Target, a TfoX/Sxy family protein from Chryseobacterium (possibly a single domain of it): MYNETLVNRIRETLIGEKNVVEKKMFQGLSFMVDDKLCIGVRDNEILCRIDPEKAELELEKNYCRPMMHGGKMMKGYIFISEEGYRHNSDFHYYVNLCLEYNKVVQKTKKK

Starting minibinder: EEEEIIEEEEEGLTLESVIFFPSGDIVFIWADKDGNLYMDVLETDDPEEALKIFNYYKKYIKQ

Backbone model:
């Protein structure tokens, strides 16, 4: 499940980006930007793909937690709870972190 | 002909998981020597092609 209002807010923020595709993944909704996973929504949390070193710094905040798979940390992926994006400036801070990293991460190679 | 190399495999990463989606998307989850995970998403518009890719890589999943 995912919060439709939050999804719409992210969708509106990404209007100026090229090649945005929405995918249902990880029991939520993910936004692919330039063929790369960028930002997502699961329930009321924002999934952010950001620079792994910056992600480690953000994880020091109590409203940030790592994305886990099988008990192991997914580097560069963090969830931001409602407290962390309640203010518009904080929301856009995290969206901008995602977009900055999206510009430098390489696309997965074609088959 | 040898295997195709995806970027994370070239850097000492091992394949932890591969997830196939009926939409034609594939998620690769790689692990480094410290147990940290890295995710790649491969988009295809062709579920049959995606299934071939999935079947090729699932045999390289490290237990």
């Amino acid at each position: 499940m995912y919060n439709e209002t939050l999804v719409n807010r992210i969708r509106e923020t990404l209007i100026g980006e090229k090649n945005v595709v929405e995918k249902k993944m990880f029991q939520g909704l993910s936004f692919m930007v330039d063929d790369k996973l960028c930002i997502g929504v699961r329930d009321n949390e924002i999934l952010c793909r950001i620079d792994p070193e910056k992600a480690e710094l953000e994880l020091e905040k109590n409203y940030c937690r790592p994305m886990m798979h099988g008990g192991k940390m997914m580097k560069g992926y963090i969830f931001i709870s409602e407290e962390g994006y309640r203010h518009n400036s904080d929301f856009h801070y995290y969206v901008n972190l995602c977009l900055e990293y999206n510009k430098v991460v390489q696309k997965t190679k074609k088959k | 002909e040898e295997e195709e190399i995806i970027e994370e495999e070239e850097e000492g990463l091992t394949l932890e998981s591969v997830i196939f989606f009926p939409s034609g998307d594939i998620v690769f989850i790689w692990a480094d020597k410290d147990g940290n995970l890295y995710m790649d998403v491969l988009e295809t518009d062709d579920p049959e092609e995606a299934l071939k890719i999935f079947n090729y890589y699932k045999k390289y999943i490290k237990q």

All structures and binding effects described here were computed, not measured, and however plausible they seem, they remain predictions.

## Round 1: position 43

The substitution E43→I, in the loop after the binder's third strand, was predicted to boost binding. The glutamate had formed a salt bridge with target K23 and rested against target M32, but it also lay near the like charge of target D35. Isoleucine gave up the bridge and kept the M32 contact, while binder V41 gained target M25 and binder Y57 reached target K111. Removing the repulsion and placing a nonpolar group beside methionine probably outweighed the lost bridge. This design became the reference, the running best on which the next edit was made.

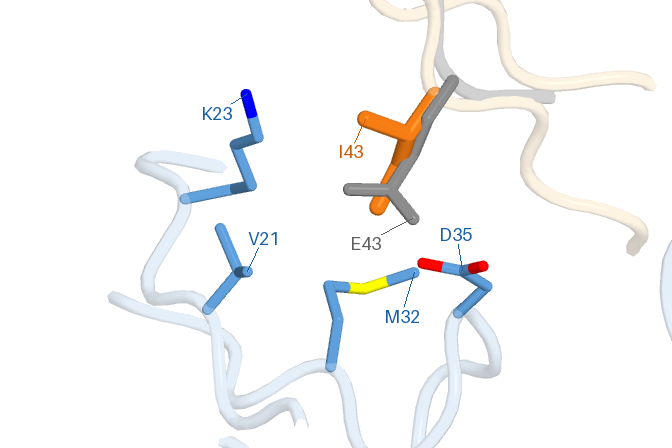
E43→I near target K23, M32 and D35, with the old side chain in gray, the new one in orange and target residues in blue. Dashes in these pictures mark polar contacts in a single prediction; only those that persist from model to model count as bonds in the text.

## Round 2: positions 36, 38, 39 and 57

Together, N36→R, Y38→K, M39→Q and Y57→G scored far below the reference. On the binder's third strand, N36 and Y38 had flanked target K75, and M39 had nestled among target F26, M67, M74 and Y77. Binder Y57, on the second helix, had touched target K111. The variant could not be placed reliably on the target. Positive charges beside a lysine, a polar amide in a hydrophobic pocket and a helix-weakening glycine were all possible causes.

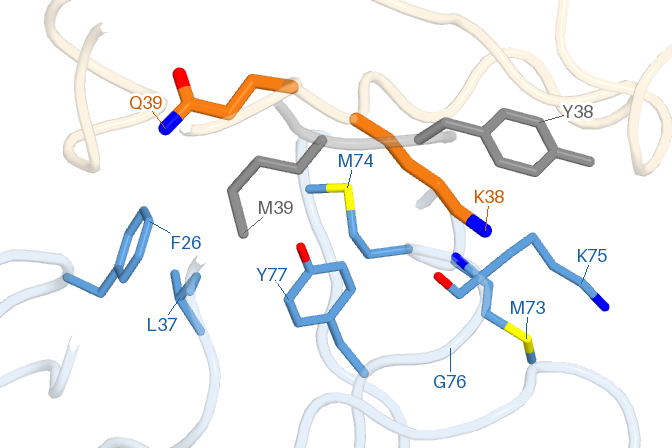
M39→Q and Y38→K laid onto the earlier design's pose, with target F26, M74, K75 and Y77.

## Round 3: position 36

N36→D left predicted binding essentially unchanged. Aspartate lay against target K75 just as the similarly sized asparagine had. A negative charge might have been expected to suit that lysine, but no salt bridge appeared, and the reference was retained.

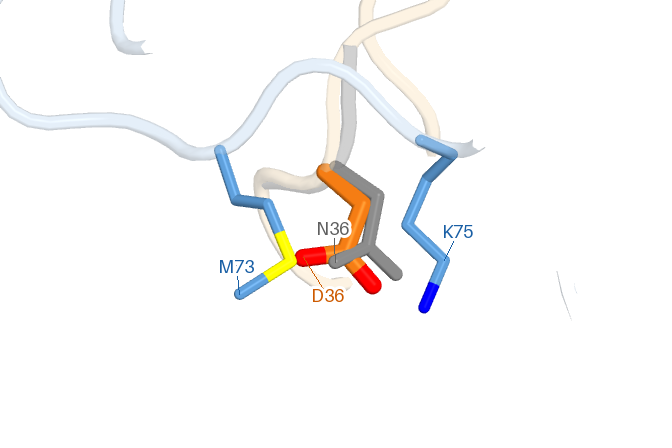
N36→D beside target M73 and K75.

## Round 4: position 41

V41→K was predicted to diminish binding greatly. From the third strand, the valine had fitted against target M25, M32 and L37, with its backbone hydrogen-bonded to target T108. With lysine, no dependable binding mode emerged. The likely problem was a long, charged side chain on a hydrophobic patch that offered little to compensate for the loss of surrounding water.

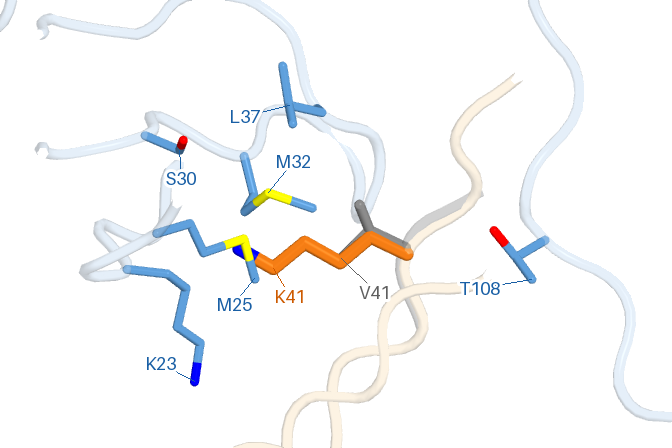
V41→K laid onto the earlier design's pose, among target M25, M32, L37 and T108.

## Round 5: position 16

With E16→W, the design fell far below the reference in predicted binding. This first-strand glutamate had made a salt bridge with target K72. Tryptophan could not replace that charge pairing, and the modelled complex became uncertain. The bridge may have been an important anchor, although the bulk of the new ring could also have been responsible.

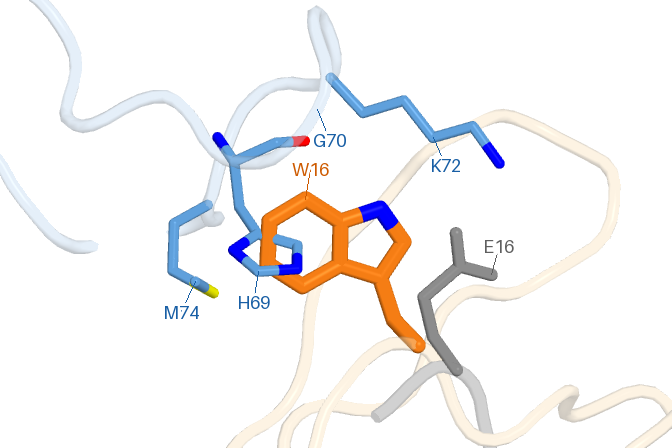
E16→W laid onto the earlier design's pose, near target H69, K72 and M74.

## Round 6: positions 42 and 57

The pair L42→H and Y57→K scored below the reference. Both original residues had touched the target's C-terminal tail, binder L42 at T108 and K110, and binder Y57 at K111. The variant's placement was too uncertain to reveal new contacts. Histidine offered a less hydrophobic surface, and lysine brought positive charge toward a lysine-rich segment, so either could have contributed.

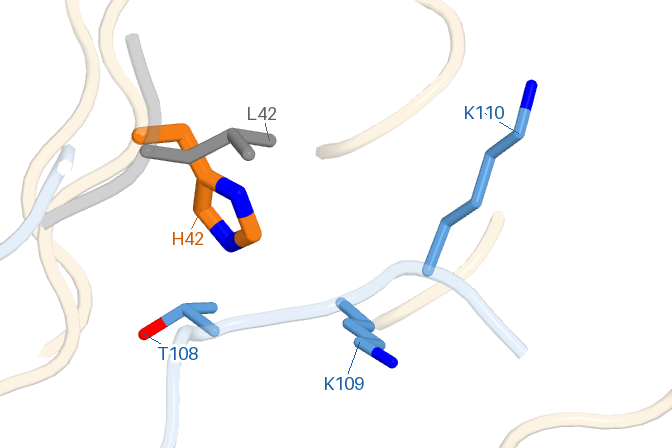
L42→H alongside target T108, K109 and K110.

## Round 7: positions 40 and 42

D40→E combined with L42→R was predicted to diminish binding. These third-strand residues had both rested on target T108, and the leucine also on target K110. No trustworthy pose was obtained for the variant. Arginine may have been repelled by the tail's lysines, but its effect could not be separated from that of lengthening the acid at position 40.

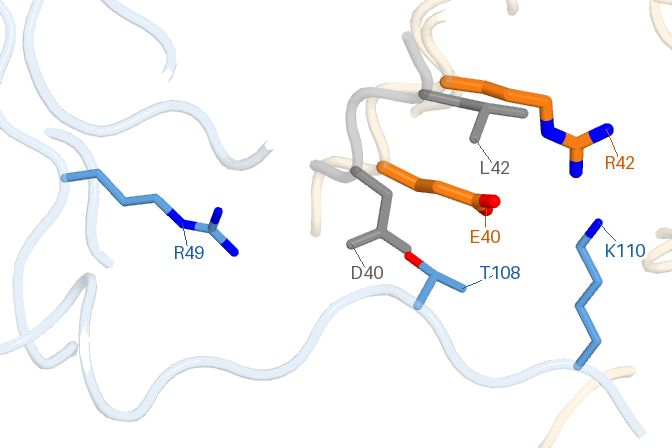
L42→R and D40→E with target R49, T108 and K110.

## Round 8: positions 21 and 29

A design carrying F21→H and I29→M scored below the reference. Binder F21, on the first strand, had only grazed target K24 and M25, whereas binder I29, on the second, had sat against target H69 and M74. The model did not settle on a convincing complex. Methionine may have supported the strand less well than β-branched isoleucine, or replacing phenylalanine may have disturbed the binder's own packing.

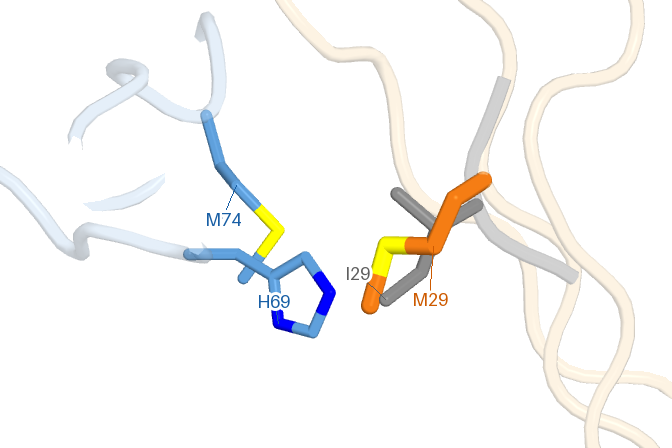
I29→M next to target H69 and M74.

## Round 9: positions 27 and 41

Making both V27→T and V41→T was predicted to diminish binding. Binder V27, on the second strand, had contacted target F26, and binder V41 had occupied the patch formed by target M25, M32 and L37. The variant lacked a reliable pose. Threonine has nearly the shape of valine but trades a methyl for a hydroxyl, which suggested that at least one of these sites needed to stay nonpolar.

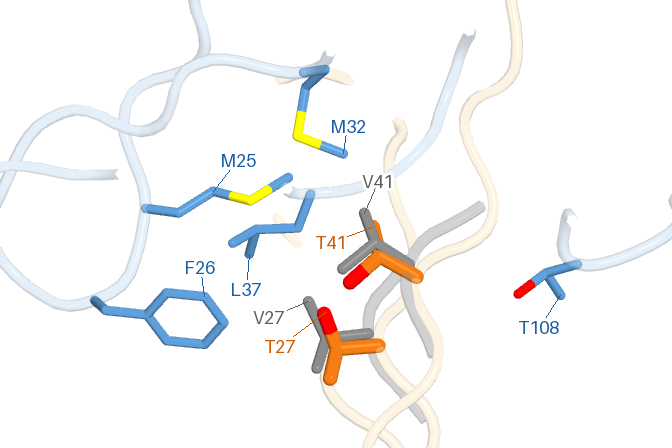
V41→T and V27→T with target M25, F26, M32 and L37.

## Round 10: positions 1, 4, 36 and 56

The substitutions E1→M, E4→V, N36→D and Y56→F were together predicted to boost binding. Neither glutamate near the binder's N-terminus had held a steady contact, but M1 now lay against target K111, and V4, on the first helix, against target K110. Binder D36 stayed on target K75, and position 56 lost its faint contact with target K111. Binder Y57 exchanged its packing on that lysine for a hydrogen bond to the backbone of target K110.

Since N36→D alone had been neutral, the gain probably involved the other changes, perhaps through nonpolar packing along the carbon chains of the lysines. All four were carried into the new reference.

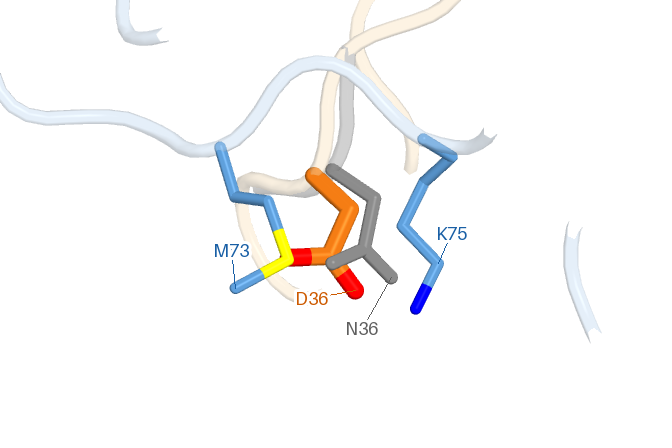
N36→D with target M73 and K75.

## Round 11: positions 8 and 50

E8→K with A50→G scored above the reference. Neither position, on the first and second helices respectively, made a steady target contact before or after. Elsewhere, binder E49 gained a salt bridge with target K110 and binder V4 touched target K111, while binder D25 stopped packing against target K23. A small shift of the helices was conceivable, but the contacts gave no direct explanation. Both substitutions were kept.

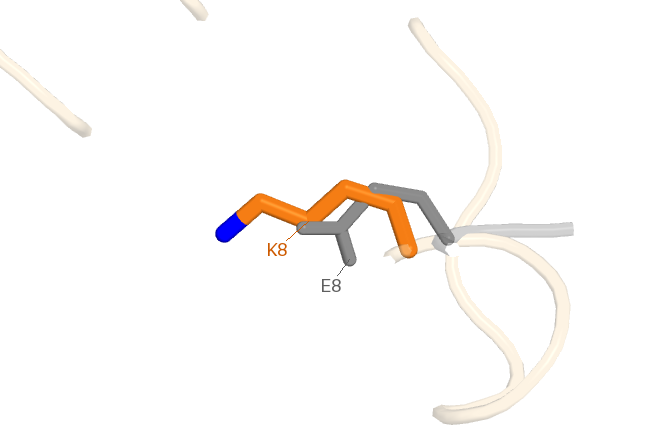
E8→K, with no target residue close enough to be drawn.

## Round 12: position 35

Predicted binding was diminished by G35→T. This glycine, at the start of the binder's third strand, had scarcely reached target K72, and threonine made fuller contact with it. The added contact therefore did not explain the result. Glycine may have allowed a backbone conformation that a β-branched residue adopts poorly.

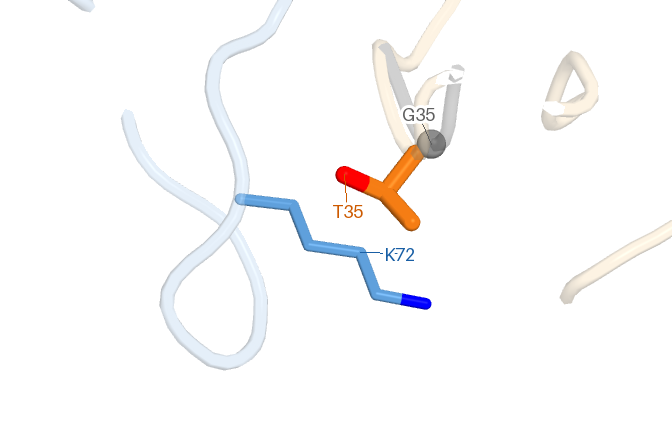
G35→T beside target K72.

## Round 13: position 42

On its own, L42→H scored below the reference. Histidine still touched target T108 and K110, and binder L37 gained packing on target M73. However, binder F28 and D40 lost target T108, and binder M39 lost its backbone hydrogen bond to target Y77. The rigid, polar ring seemed to alter how the neighboring residues sat on the target, and it may also have contributed to the decline in round 6.

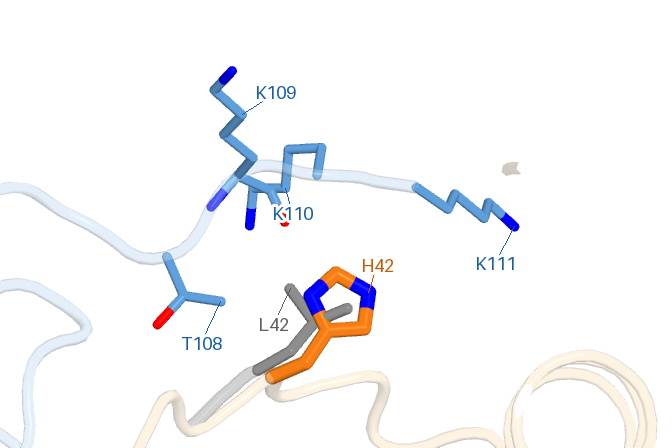
L42→H against target T108, K109, K110 and K111.

## Round 14: positions 4 and 39

V4→I and M39→L were jointly predicted to diminish binding. Binder L39 kept target F26, M74 and Y77 but no longer reached target M67, and its backbone hydrogen bond moved from target Y77 to R49. Binder I4 only brushed target K109 and K111, where valine had rested on K111. Among other shifts, binder Y57 lost its hydrogen bond to target K110. Leucine may have been too short for the pocket, although position 4 could have shared the responsibility.

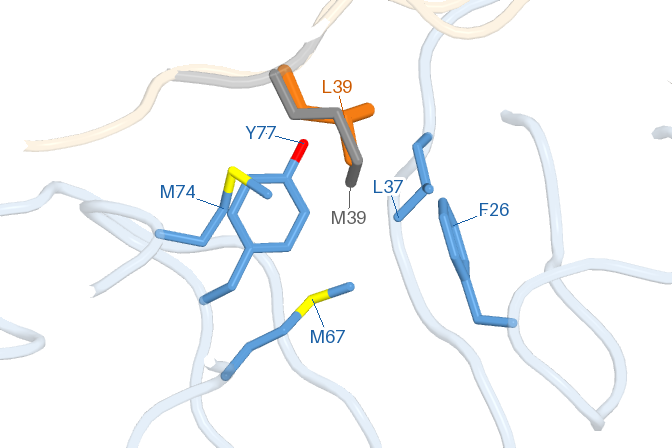
M39→L among target F26, L37, M67, M74 and Y77.

## Round 15: positions 42 and 49

The variant with L42→F and E49→Y scored below the reference. Phenylalanine maintained contact with target T108 and K110, but tyrosine, on the second helix, gave up the glutamate's salt bridge to K110 and found no steady partner. Despite some new packing elsewhere, binder M39 and Y57 lost their hydrogen bonds to the target, and binder F28 left target T108. The changes at F28 and M39 echoed round 13, hinting that a ring fitted position 42 poorly, though the missing salt bridge was another likely cost.

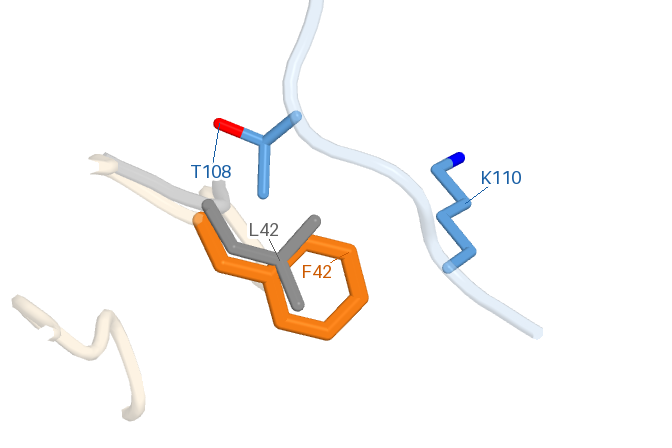
L42→F beside target T108 and K110.

## Round 16: position 42

L42→M was predicted to boost binding. Methionine touched the same target residues as leucine, T108 and K110, but its neighbors found new polar partners. Binder D40 formed a salt bridge with target R49, the backbone of binder M39 hydrogen-bonded to that arginine, and binder I43 made a backbone hydrogen bond with target K110. Binder F28 and D40 lost target T108, and binder V4 lost target K111.

A flexible, uncharged side chain may have let the strand settle in a way that branched leucine, the rings and charged arginine had not. This design became the reference.

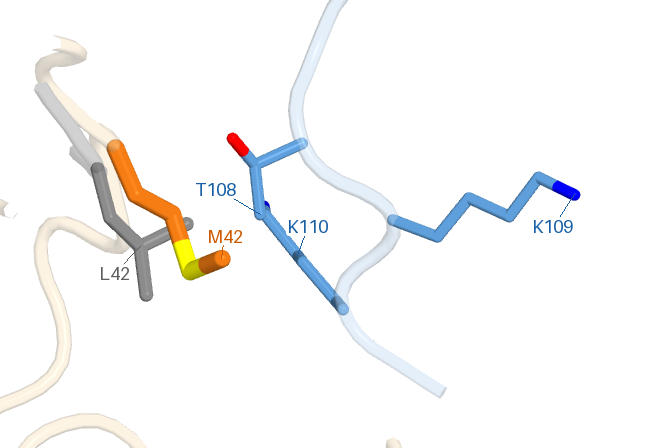
L42→M with target T108, K109 and K110.

## Round 17: positions 26 and 38

The combination of I26→V and Y38→W scored below the reference. Position 26, on the binder's second strand, had no steady target contact with either side chain. Tryptophan kept the tyrosine's contact with target K75 and added target P52. Binder D25, D40 and V41 also gained contacts, while binder I43 lost target K23. These changes did not account for the decline, which might have reflected poorer packing within the binder.

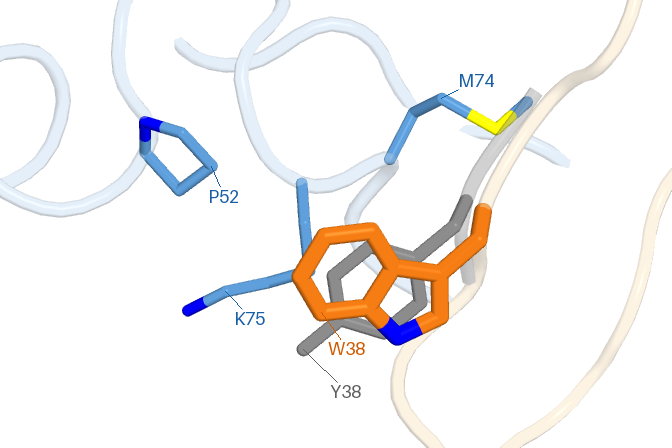
Y38→W near target P52, M74 and K75.

## The final design and what the target favors

The best design came from round 16 and carried E1→M, E4→V, E8→K, N36→D, L42→M, E43→I, A50→G and Y56→F. It scored far above the starting design, and its interface was predicted with confidence.

Final sequence: MEEVIIEKEEEGLTLESVIFFPSGDIVFIWADKDGDLYMDVMITDDPEEGLKIFNFYKKYIKQ

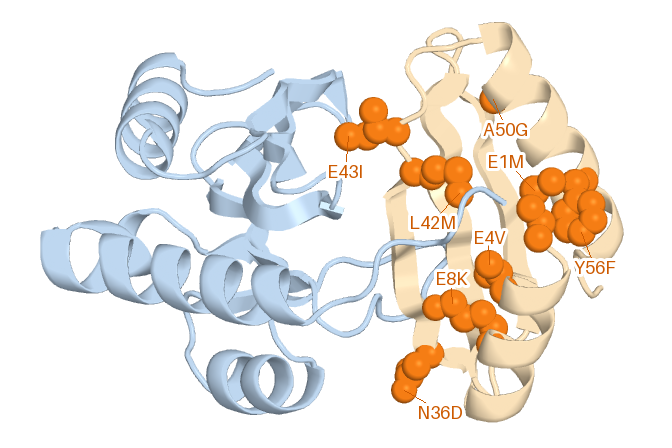
The whole final complex, with the target in pale blue, the binder in pale orange and the side chains that differ from the start as orange spheres.

The predictions favored an interface built on the binder's third strand, with binder L37 pairing backbone to backbone with target M73 and K75. They favored nonpolar side chains at its center: methionine at 39 for the pocket of target F26, M67, M74 and Y77, valine at 41 for target M25, M32 and L37, and isoleucine at 43 beside target M32 and D35. Binder V27 and I29 extended this surface, and flexible methionine did best at 42, against the target's tail.

Around that center, the favored design paired acids with the target's basic residues: binder E16 with K72, D25 and D45 with K23, D40 with R49, and E7 with K109. Of these acids, only E16 was replaced on its own, with a large predicted loss.

The predictions argued against lysine at binder position 41, tryptophan at 16, histidine at 42, threonine in place of G35, and an acid at 43 near target D35. Less certainly, because they came with other substitutions, they disfavored polar groups at 27, 39 and 41, leucine at 39, arginine or phenylalanine at 42, and positive charges facing the target's lysines.